Designing a minibinder against RlpA

The target is a probable endolytic peptidoglycan transglycosylase, RlpA, from Cyanophyceae, possibly a single domain of it. Its site combines a largely nonpolar helix, nearby strands and loops, and the C-terminal tail. All structures and binding effects here are predictions from modelled interfaces, not measurements.

Target sequence: MTAVHWVNNLRTALNAAPMSLADIQMVLTGLTETSETLYGTASWYGPYFHGRQTANGEIFDENALTAAHKTLPFNTQLKVTNRMNGQSVVVRINDRGPYVGQRSLDLSKAAAHCLGSAQNGVVPYEAVILKPASPTDLDELTTAQLPLE

Starting binder: QLLEYQNERMRRFTQRYFQTFETDMREHYGEEEINRIFSPDDRALMLKIKNGRFTRSEAQRFAAVVLKYRRARAAEAQ

Computed backbone of the complex, before any changes:
Amino acid sequence: MTAVHWVNNLRTALNAAPMSLADIQMVLTGLTETSETLYGTASWYGPYFHGRQTANGEIFDENALTAAHKTLPFNTQLKVTNRMNGQSVVVRINDRGPYVGQRSLDLSKAAAHCLGSAQNGVVPYEAVILKPASPTDLDELTTAQLPLE
Amino acid sequence: QLLEYQNERMRRFTQRYFQTFETDMREHYGEEEINRIFSPDDRALMLKIKNGRFTRSEAQRFAAVVLKYRRARAAEAQ
Repeated sequence: MTAVHWVNNLRTALNAAPMSLADIQMVLTGLTETSETLYGTASWYGPYFHGRQTANGEIFDENALTAAHKTLPFNTQLKVTNRMNGQSVVVRINDRGPYVGQRSLDLSKAAAHCLGSAQNGVVPYEAVILKPASPTDLDELTTAQLPLE
Repeated sequence: QLLEYQNERMRRFTQRYFQTFETDMREHYGEEEINRIFSPDDRALMLKIKNGRFTRSEAQRFAAVVLKYRRARAAEAQ
């Protein structure tokens, strides 16, 4: 299946309601899935961390859609799916950790809220590493007329 | 460069999408309804998108504003 199939799938998703949050994020920022999938359990930062410096030098903003991972390159984009409820969100890796327990991903408060996991503390997840769409796919997407509905 | 090309194309796309989004919104809602649907933070973000002065992270957050709007429209359609 080619890059053209990916673009057509996104156009179909944009035309069909409802769209998921991650689908809208991927279209608006030109992202497509790779075959690389991660599994694990995720938690989220407590309220004490807002305003502190992250491992990549940014100031942690609990309202940004970001996450921490032990080894993924900074600025890696992930489509994270909460396996308990099927909700998904795109996050960007800008921090390291978690280093305690069995968790492999710490989400910002905003990302956890988008996943419907803010009250649960820890949830099982699946994540797909995302990549920029090819120039051909972007050209086709950016010339298409997109229905709002 | 491929990355810069992709970023510029997607910025233009997001701005074009916003124009369609804004047109639809104004066609269906008055100012009071818009203020009920969108928080002040949502509206500030929309202004950044409209003016073309936004980061990739802000475009990612704008997706939540789009979803909120779609949900408001769906609730009216029953």

The binder meets the site with its first and fourth helices. Each round changes the working design, the best binder so far.

Q: Binder F13 rests against target V27, L28, L141, T142 and L146, and binder R61 against target L65. What does F13R+R61N do?

A: It brings a large predicted gain and is kept. R13 hydrogen-bonds to target T142, Q145 and the V27 and L138 backbones, and N61 to the target N63 backbone. Satisfying these polar groups may help, though neither change is tested alone.

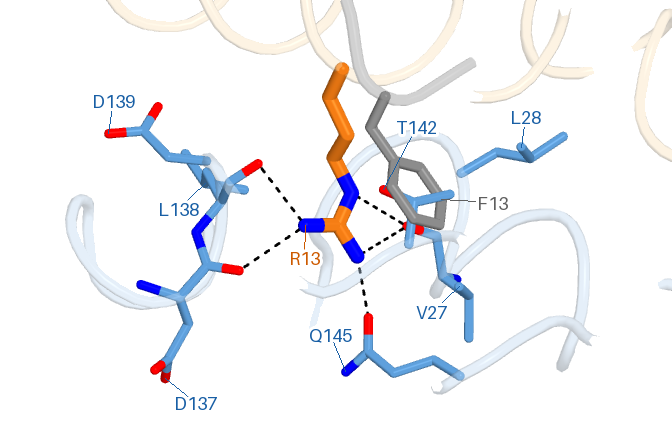
F13R near target V27, L138 and T142, with the old side chain gray, the new orange and target residues blue. Here and below, any dashes link polar atoms that lie close in one sampled model; the text counts only contacts that most of the models share.

Q: Binder R13 has those hydrogen bonds, while binder Q60 bonds to target Q25 and T29. How does R13F+Q60N fare?

A: It is predicted to bind worse and is dropped. F13 returns to nonpolar packing, and N60 trades its bond to target T29 for one to the V90 backbone. Losing arginine's hydrogen bonds is a plausible cost.

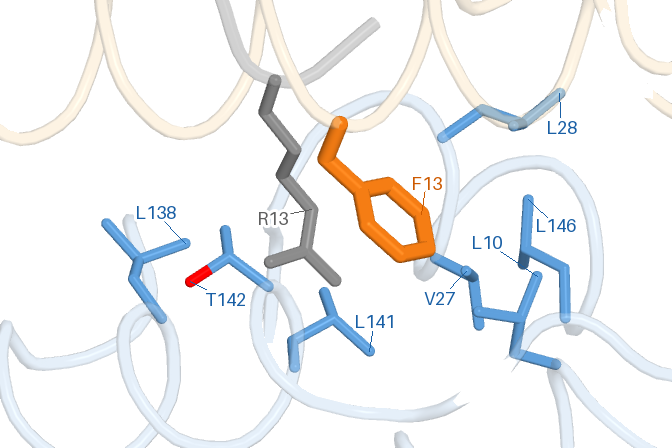
R13F beside target V27, L141 and L146.

Q: Binder R16 grazes target D139, and binder R70 touches target M19 and bonds to the P147 backbone. What follows from R16Q+R70D?

A: A large predicted loss rules it out. No reliable pose emerges, so new contacts are unknown. Aspartate cannot donate arginine's hydrogen bond, which may contribute.

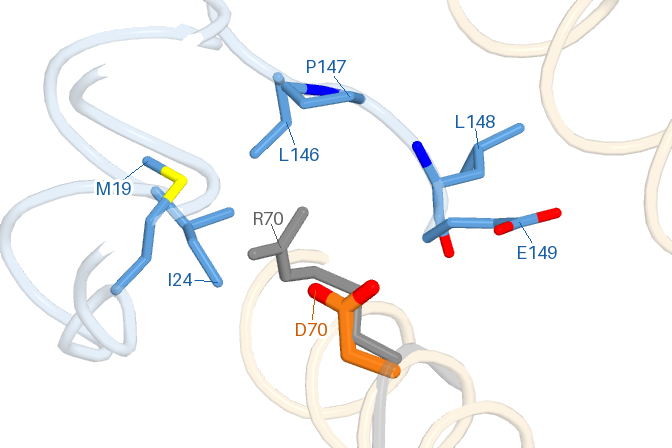
R70D overlaid on the earlier pose, near target M19 and P147.

Q: Binder Q60 packs against and hydrogen-bonds to target Q25 and T29. What about Q60L?

A: It is predicted to bind better and joins the working design. In a shifted pose, L60 packs against target Q25, T29 and V90, and its backbone bonds to Q25. Leucine probably suits the valine and the carbon portions of its polar neighbors.

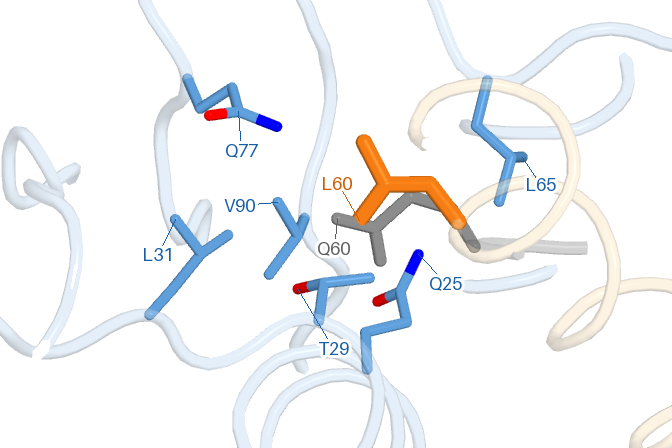
Q60L among target Q25, T29 and V90.

Q: Binder R56 bonds to the target T29 backbone, and binder S57 to target R92. What does R56L+S57D bring?

A: The result is a predicted loss, so neither stays. D57 forms a salt bridge with target R92, but L56 only brushes target T29 and Q77. The new charge pair may not repay the lost backbone bond.

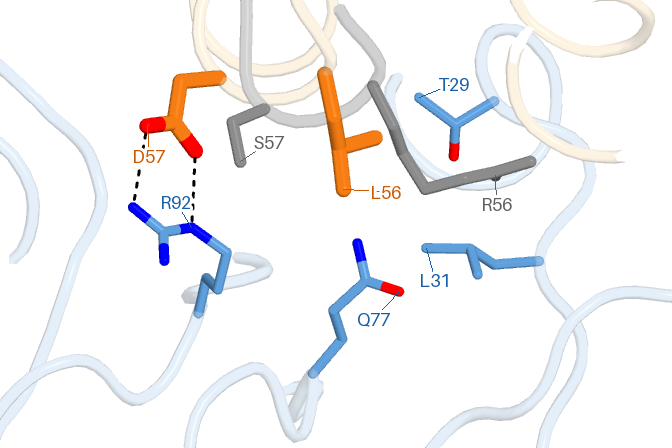
R56L+S57D near target T29, Q77 and R92.

Q: Binder Y17 lies against target I24, L28, L146 and L148, while binder S57 bonds to target R92. How does Y17F+S57R compare?

A: It is predicted to bind far worse and is discarded. Its placement is too uncertain to read contacts. R57 could repel target R92, or the tyrosine hydroxyl could matter.

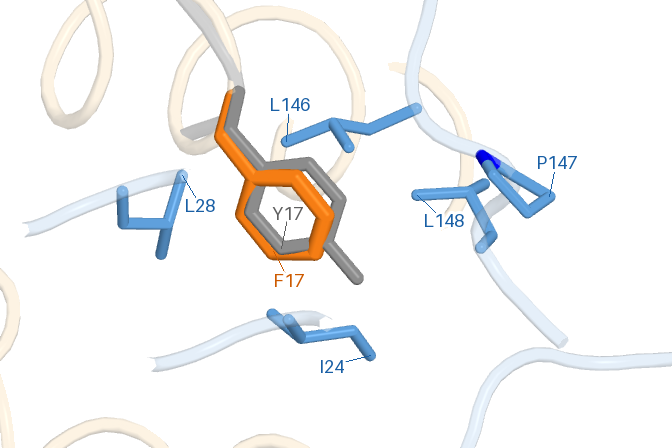
Y17F overlaid on the earlier pose, near target I24, L28 and L148.

Q: Binder D24 touches target L148, and binder R70 now bonds to the target M19 and L148 backbones. What happens with D24E+R70Q?

A: Predicted binding is about the same, and the working design stands. The pose shifts, giving E24 a salt bridge to target R11, while Q70 retains the bond to target M19. New contacts may offset losses, which include binder R9's bridge to target D139.

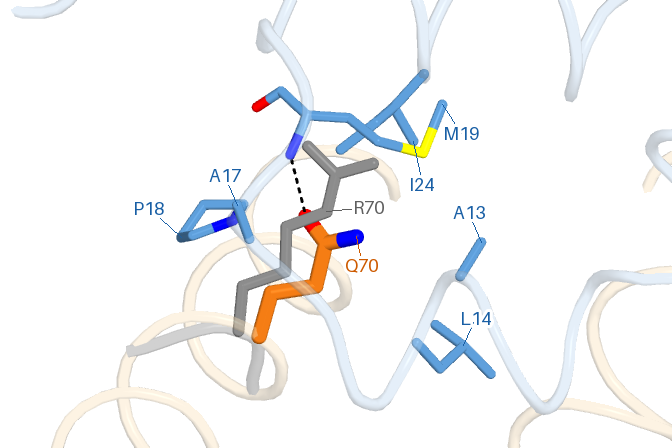
R70Q near target L14, P18 and M19, with the old binder overlaid.

Q: Binder R56 bonds to the target T29 backbone, and binder L60 covers target Q25, T29 and V90. What comes of R56Q+L60I?

A: The pair is rejected with a large predicted loss. Q56 bonds to target Q77 instead, and I60 meets target Q25 and L65. Both positions let go of target T29, a possible cause.

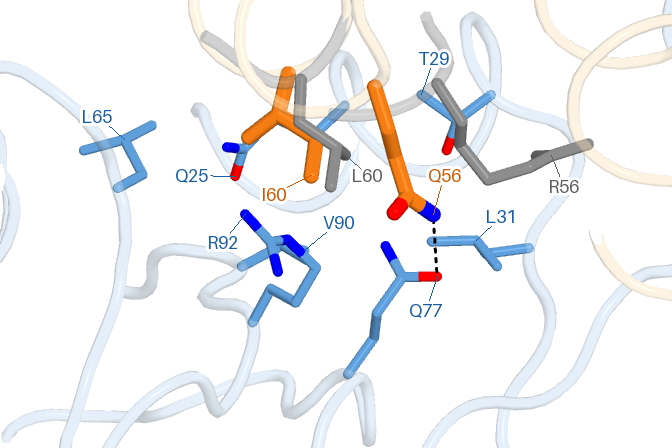
R56Q+L60I near target Q25, T29, L65 and Q77.

Q: Binder R13 now bonds to the target backbone at V27 and L28, and binder R70 at M19 and L148. How does R13L+R70L perform?

A: It is predicted to bind far worse and is set aside. L13 touches target T142, and L70 target L10 and L14. Leucine side chains cannot hydrogen-bond, and their packing seems a poor substitute.

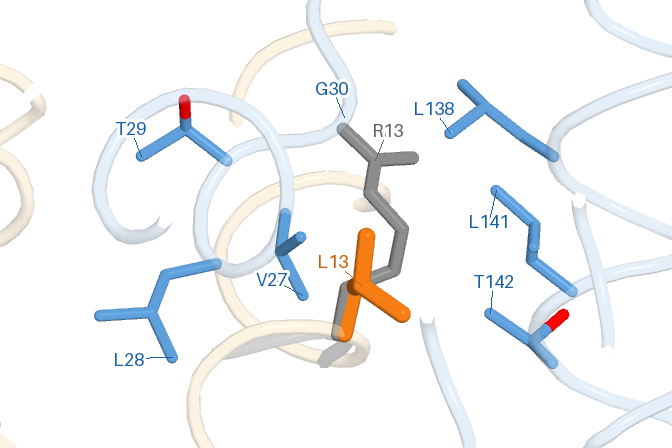
R13L near target V27, L28 and T142, with the old binder overlaid.

Q: Binder M10 leans on target T29. What is the effect of M10L?

A: It causes a large predicted loss, so methionine stays. The leucine still touches target T29, leaving the result unexplained by its direct contacts. Its branched shape may disturb neighbors, since binder Y17 leaves target I24.

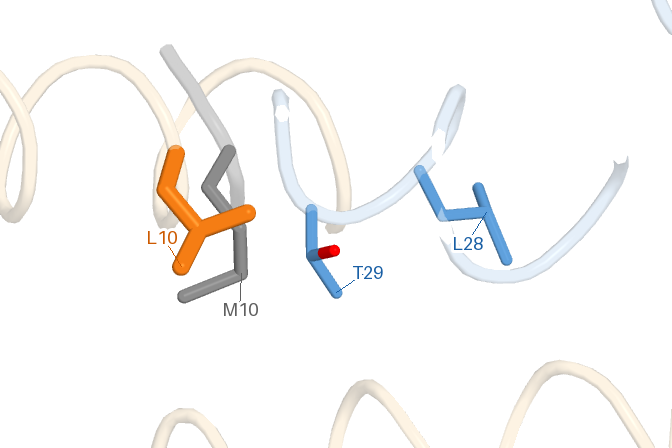
M10L beside target L28 and T29.

Q: Binder D24 sits against target L148. What does D24S do?

A: It is predicted to bind worse and is not kept. S24 still meets target L148, though the pose shifts. The local contacts offer no explanation, but the missing negative charge might matter.

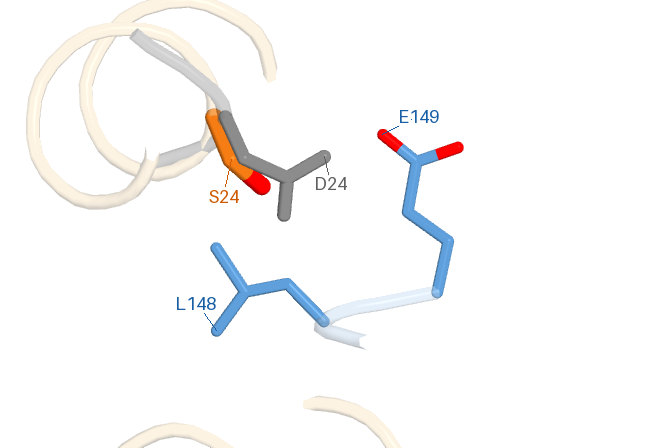
D24S near target L148 and E149, with the old binder overlaid.

Q: Binder R9 forms a salt bridge with target D139, and binder R16 bonds to the target T142 backbone. What about R9N+R16G?

A: A predicted loss leaves the working design unchanged. N9 merely skims target L138, and G16 has no lasting contact. Either missing interaction could be responsible, as could glycine's tendency to loosen helices.

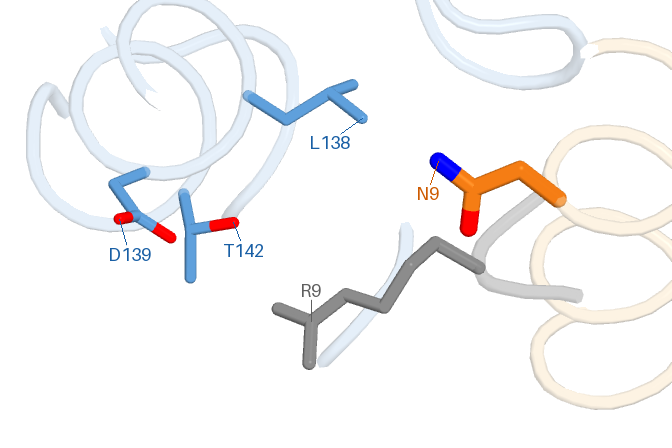
R9N near target L138, D139 and T142.

Q: Binder M10 contacts target T29, while binder T14 grazes target L28. How does M10R+T14S turn out?

A: It is predicted to bind far worse and is dropped. The binder shifts, and neither new residue holds a stable contact. Position 10 may accommodate a charged group poorly.

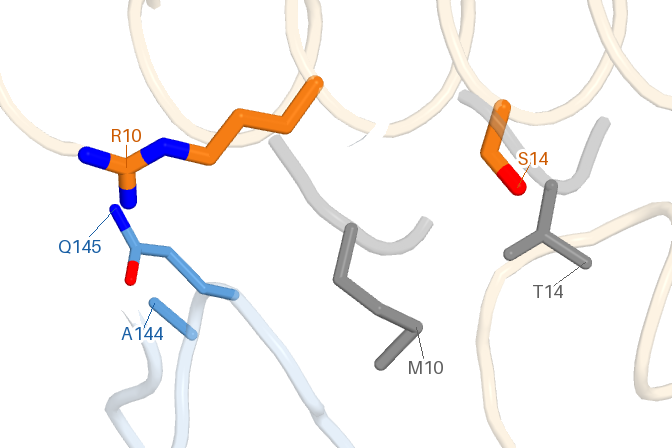
M10R+T14S with target A144 and Q145 and the old binder overlaid.

Q: Binder F21 lightly touches target L148, and binder A63 nestles against target L21 and Q25. What follows from F21M+A63I?

A: The predicted loss is large, and both are discarded. There is no dependable pose to inspect. Isoleucine may crowd the target helix where alanine fits, although losing the aromatic ring could also count.

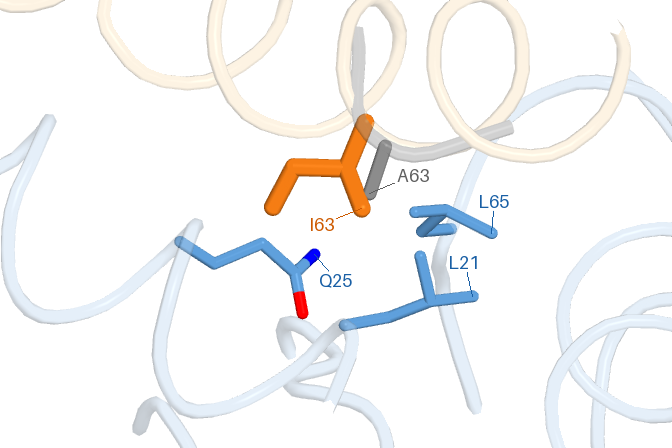
A63I overlaid on the earlier pose, near target L21, Q25 and L65.

Q: Binder T20 touches target L148, and binder L67 touches target L21 and C114. What does T20K+L67H bring?

A: It gives a predicted gain and becomes the working design. Both positions keep those contacts, while K20 adds bonds to the target A144 and L146 backbones and H67 to the target H113 backbone. Adding hydrogen bonds while preserving packing probably helps, though the credit cannot be divided.

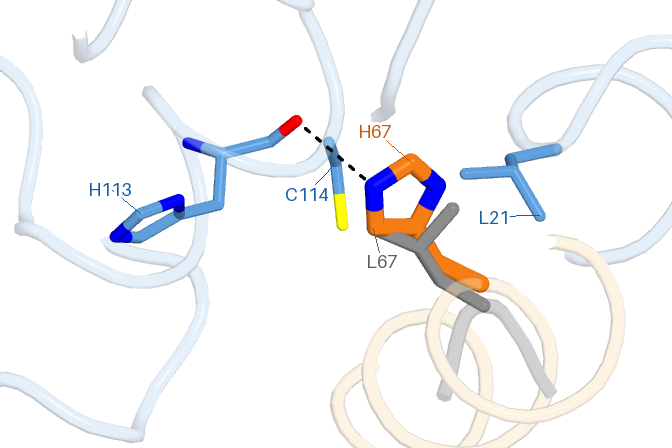
L67H beside target L21, H113 and C114.

Q: Binder Y17 spans target I24, L28, L146 and L148, and both it and binder K20 bond to the target tail's backbone. How does Y17M+K20N fare?

A: It is predicted to bind far worse and is rejected. M17 keeps only target I24 and L28, and N20 scarcely reaches target L10 and L14. Releasing the tail is the likely cost.

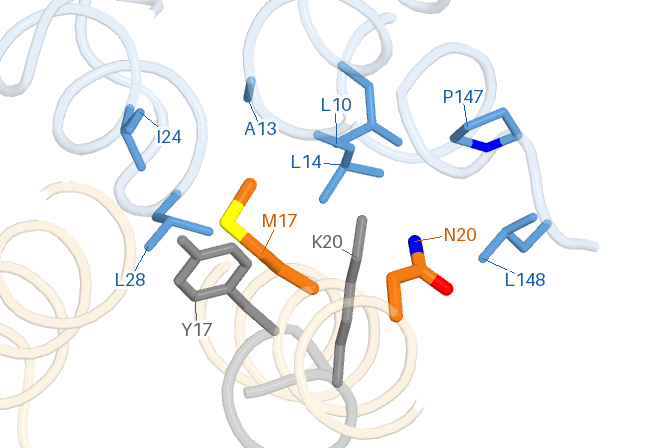
Y17M+K20N near target I24, L28, P147 and L148.

Q: Binder M10 meets target T29, and binder D24 meets target L148. What happens with M10T+D24M?

A: This is a predicted loss, and neither is kept. Both contacts persist, and M24 also reaches target E149. The cost may be indirect, as binder R13 and Y17 lose bonds to the target L28 and P147 backbones, respectively.

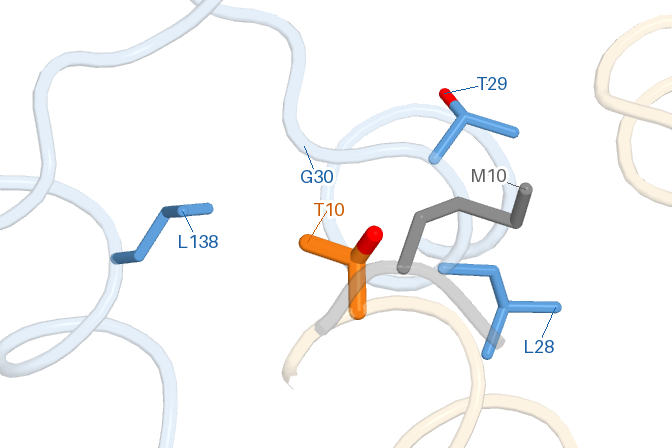
M10T near target L28, T29 and G30.

Q: Binder R9 pairs with target D139, and binder A59 just brushes target T29. What does R9Q+A59V do?

A: It is predicted to bind worse, so the working design stands. V59 packs against target L28 and T29, but Q9 only grazes target T142. The added packing may not make up for the salt bridge.

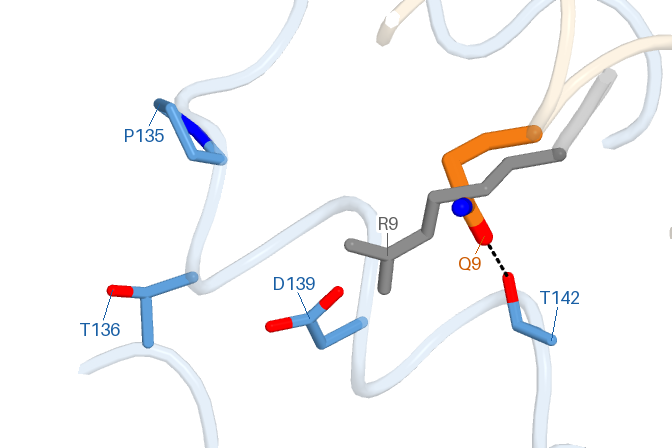
R9Q near target D139 and T142.

The best design carries F13R+T20K+Q60L+R61N+L67H and is predicted to bind far better than the start, with a confidently modelled interface.

Final binder: QLLEYQNERMRRRTQRYFQKFETDMREHYGEEEINRIFSPDDRALMLKIKNGRFTRSEALNFAAVVHKYRRARAAEAQ

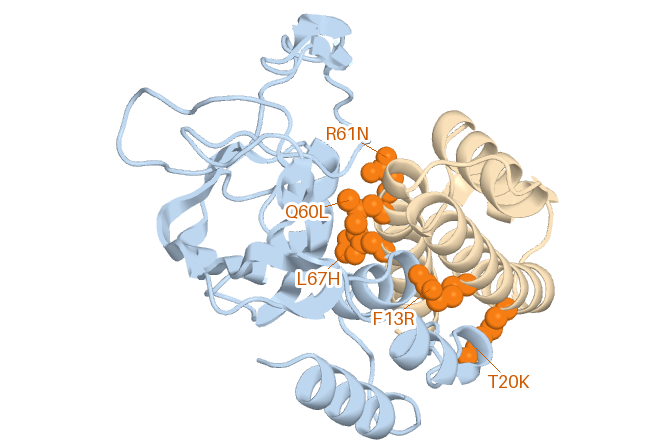
The final complex, with the target pale blue, the binder pale orange and changed side chains as orange spheres.

The predictions favor a binder that combines nonpolar packing with hydrogen bonds to the target's backbone. On the first helix, that means arginine at 13 for target V27 and L28, tyrosine at 17 and lysine at 20 for the tail, and arginine at 9 opposite target D139. On the fourth, it means leucine at 60 against target V90, and hydrogen-bonding side chains at 56, 61, 67 and 70. Single changes support binder L60, M10 and D24, while the other preferences are inferred from pairs.

The predictions disfavor replacing methionine at 10 or removing the acid at 24. Less certainly, they argue against bulk at 63, positive charge at 57, and purely nonpolar side chains in place of the arginines that reach the target's backbone.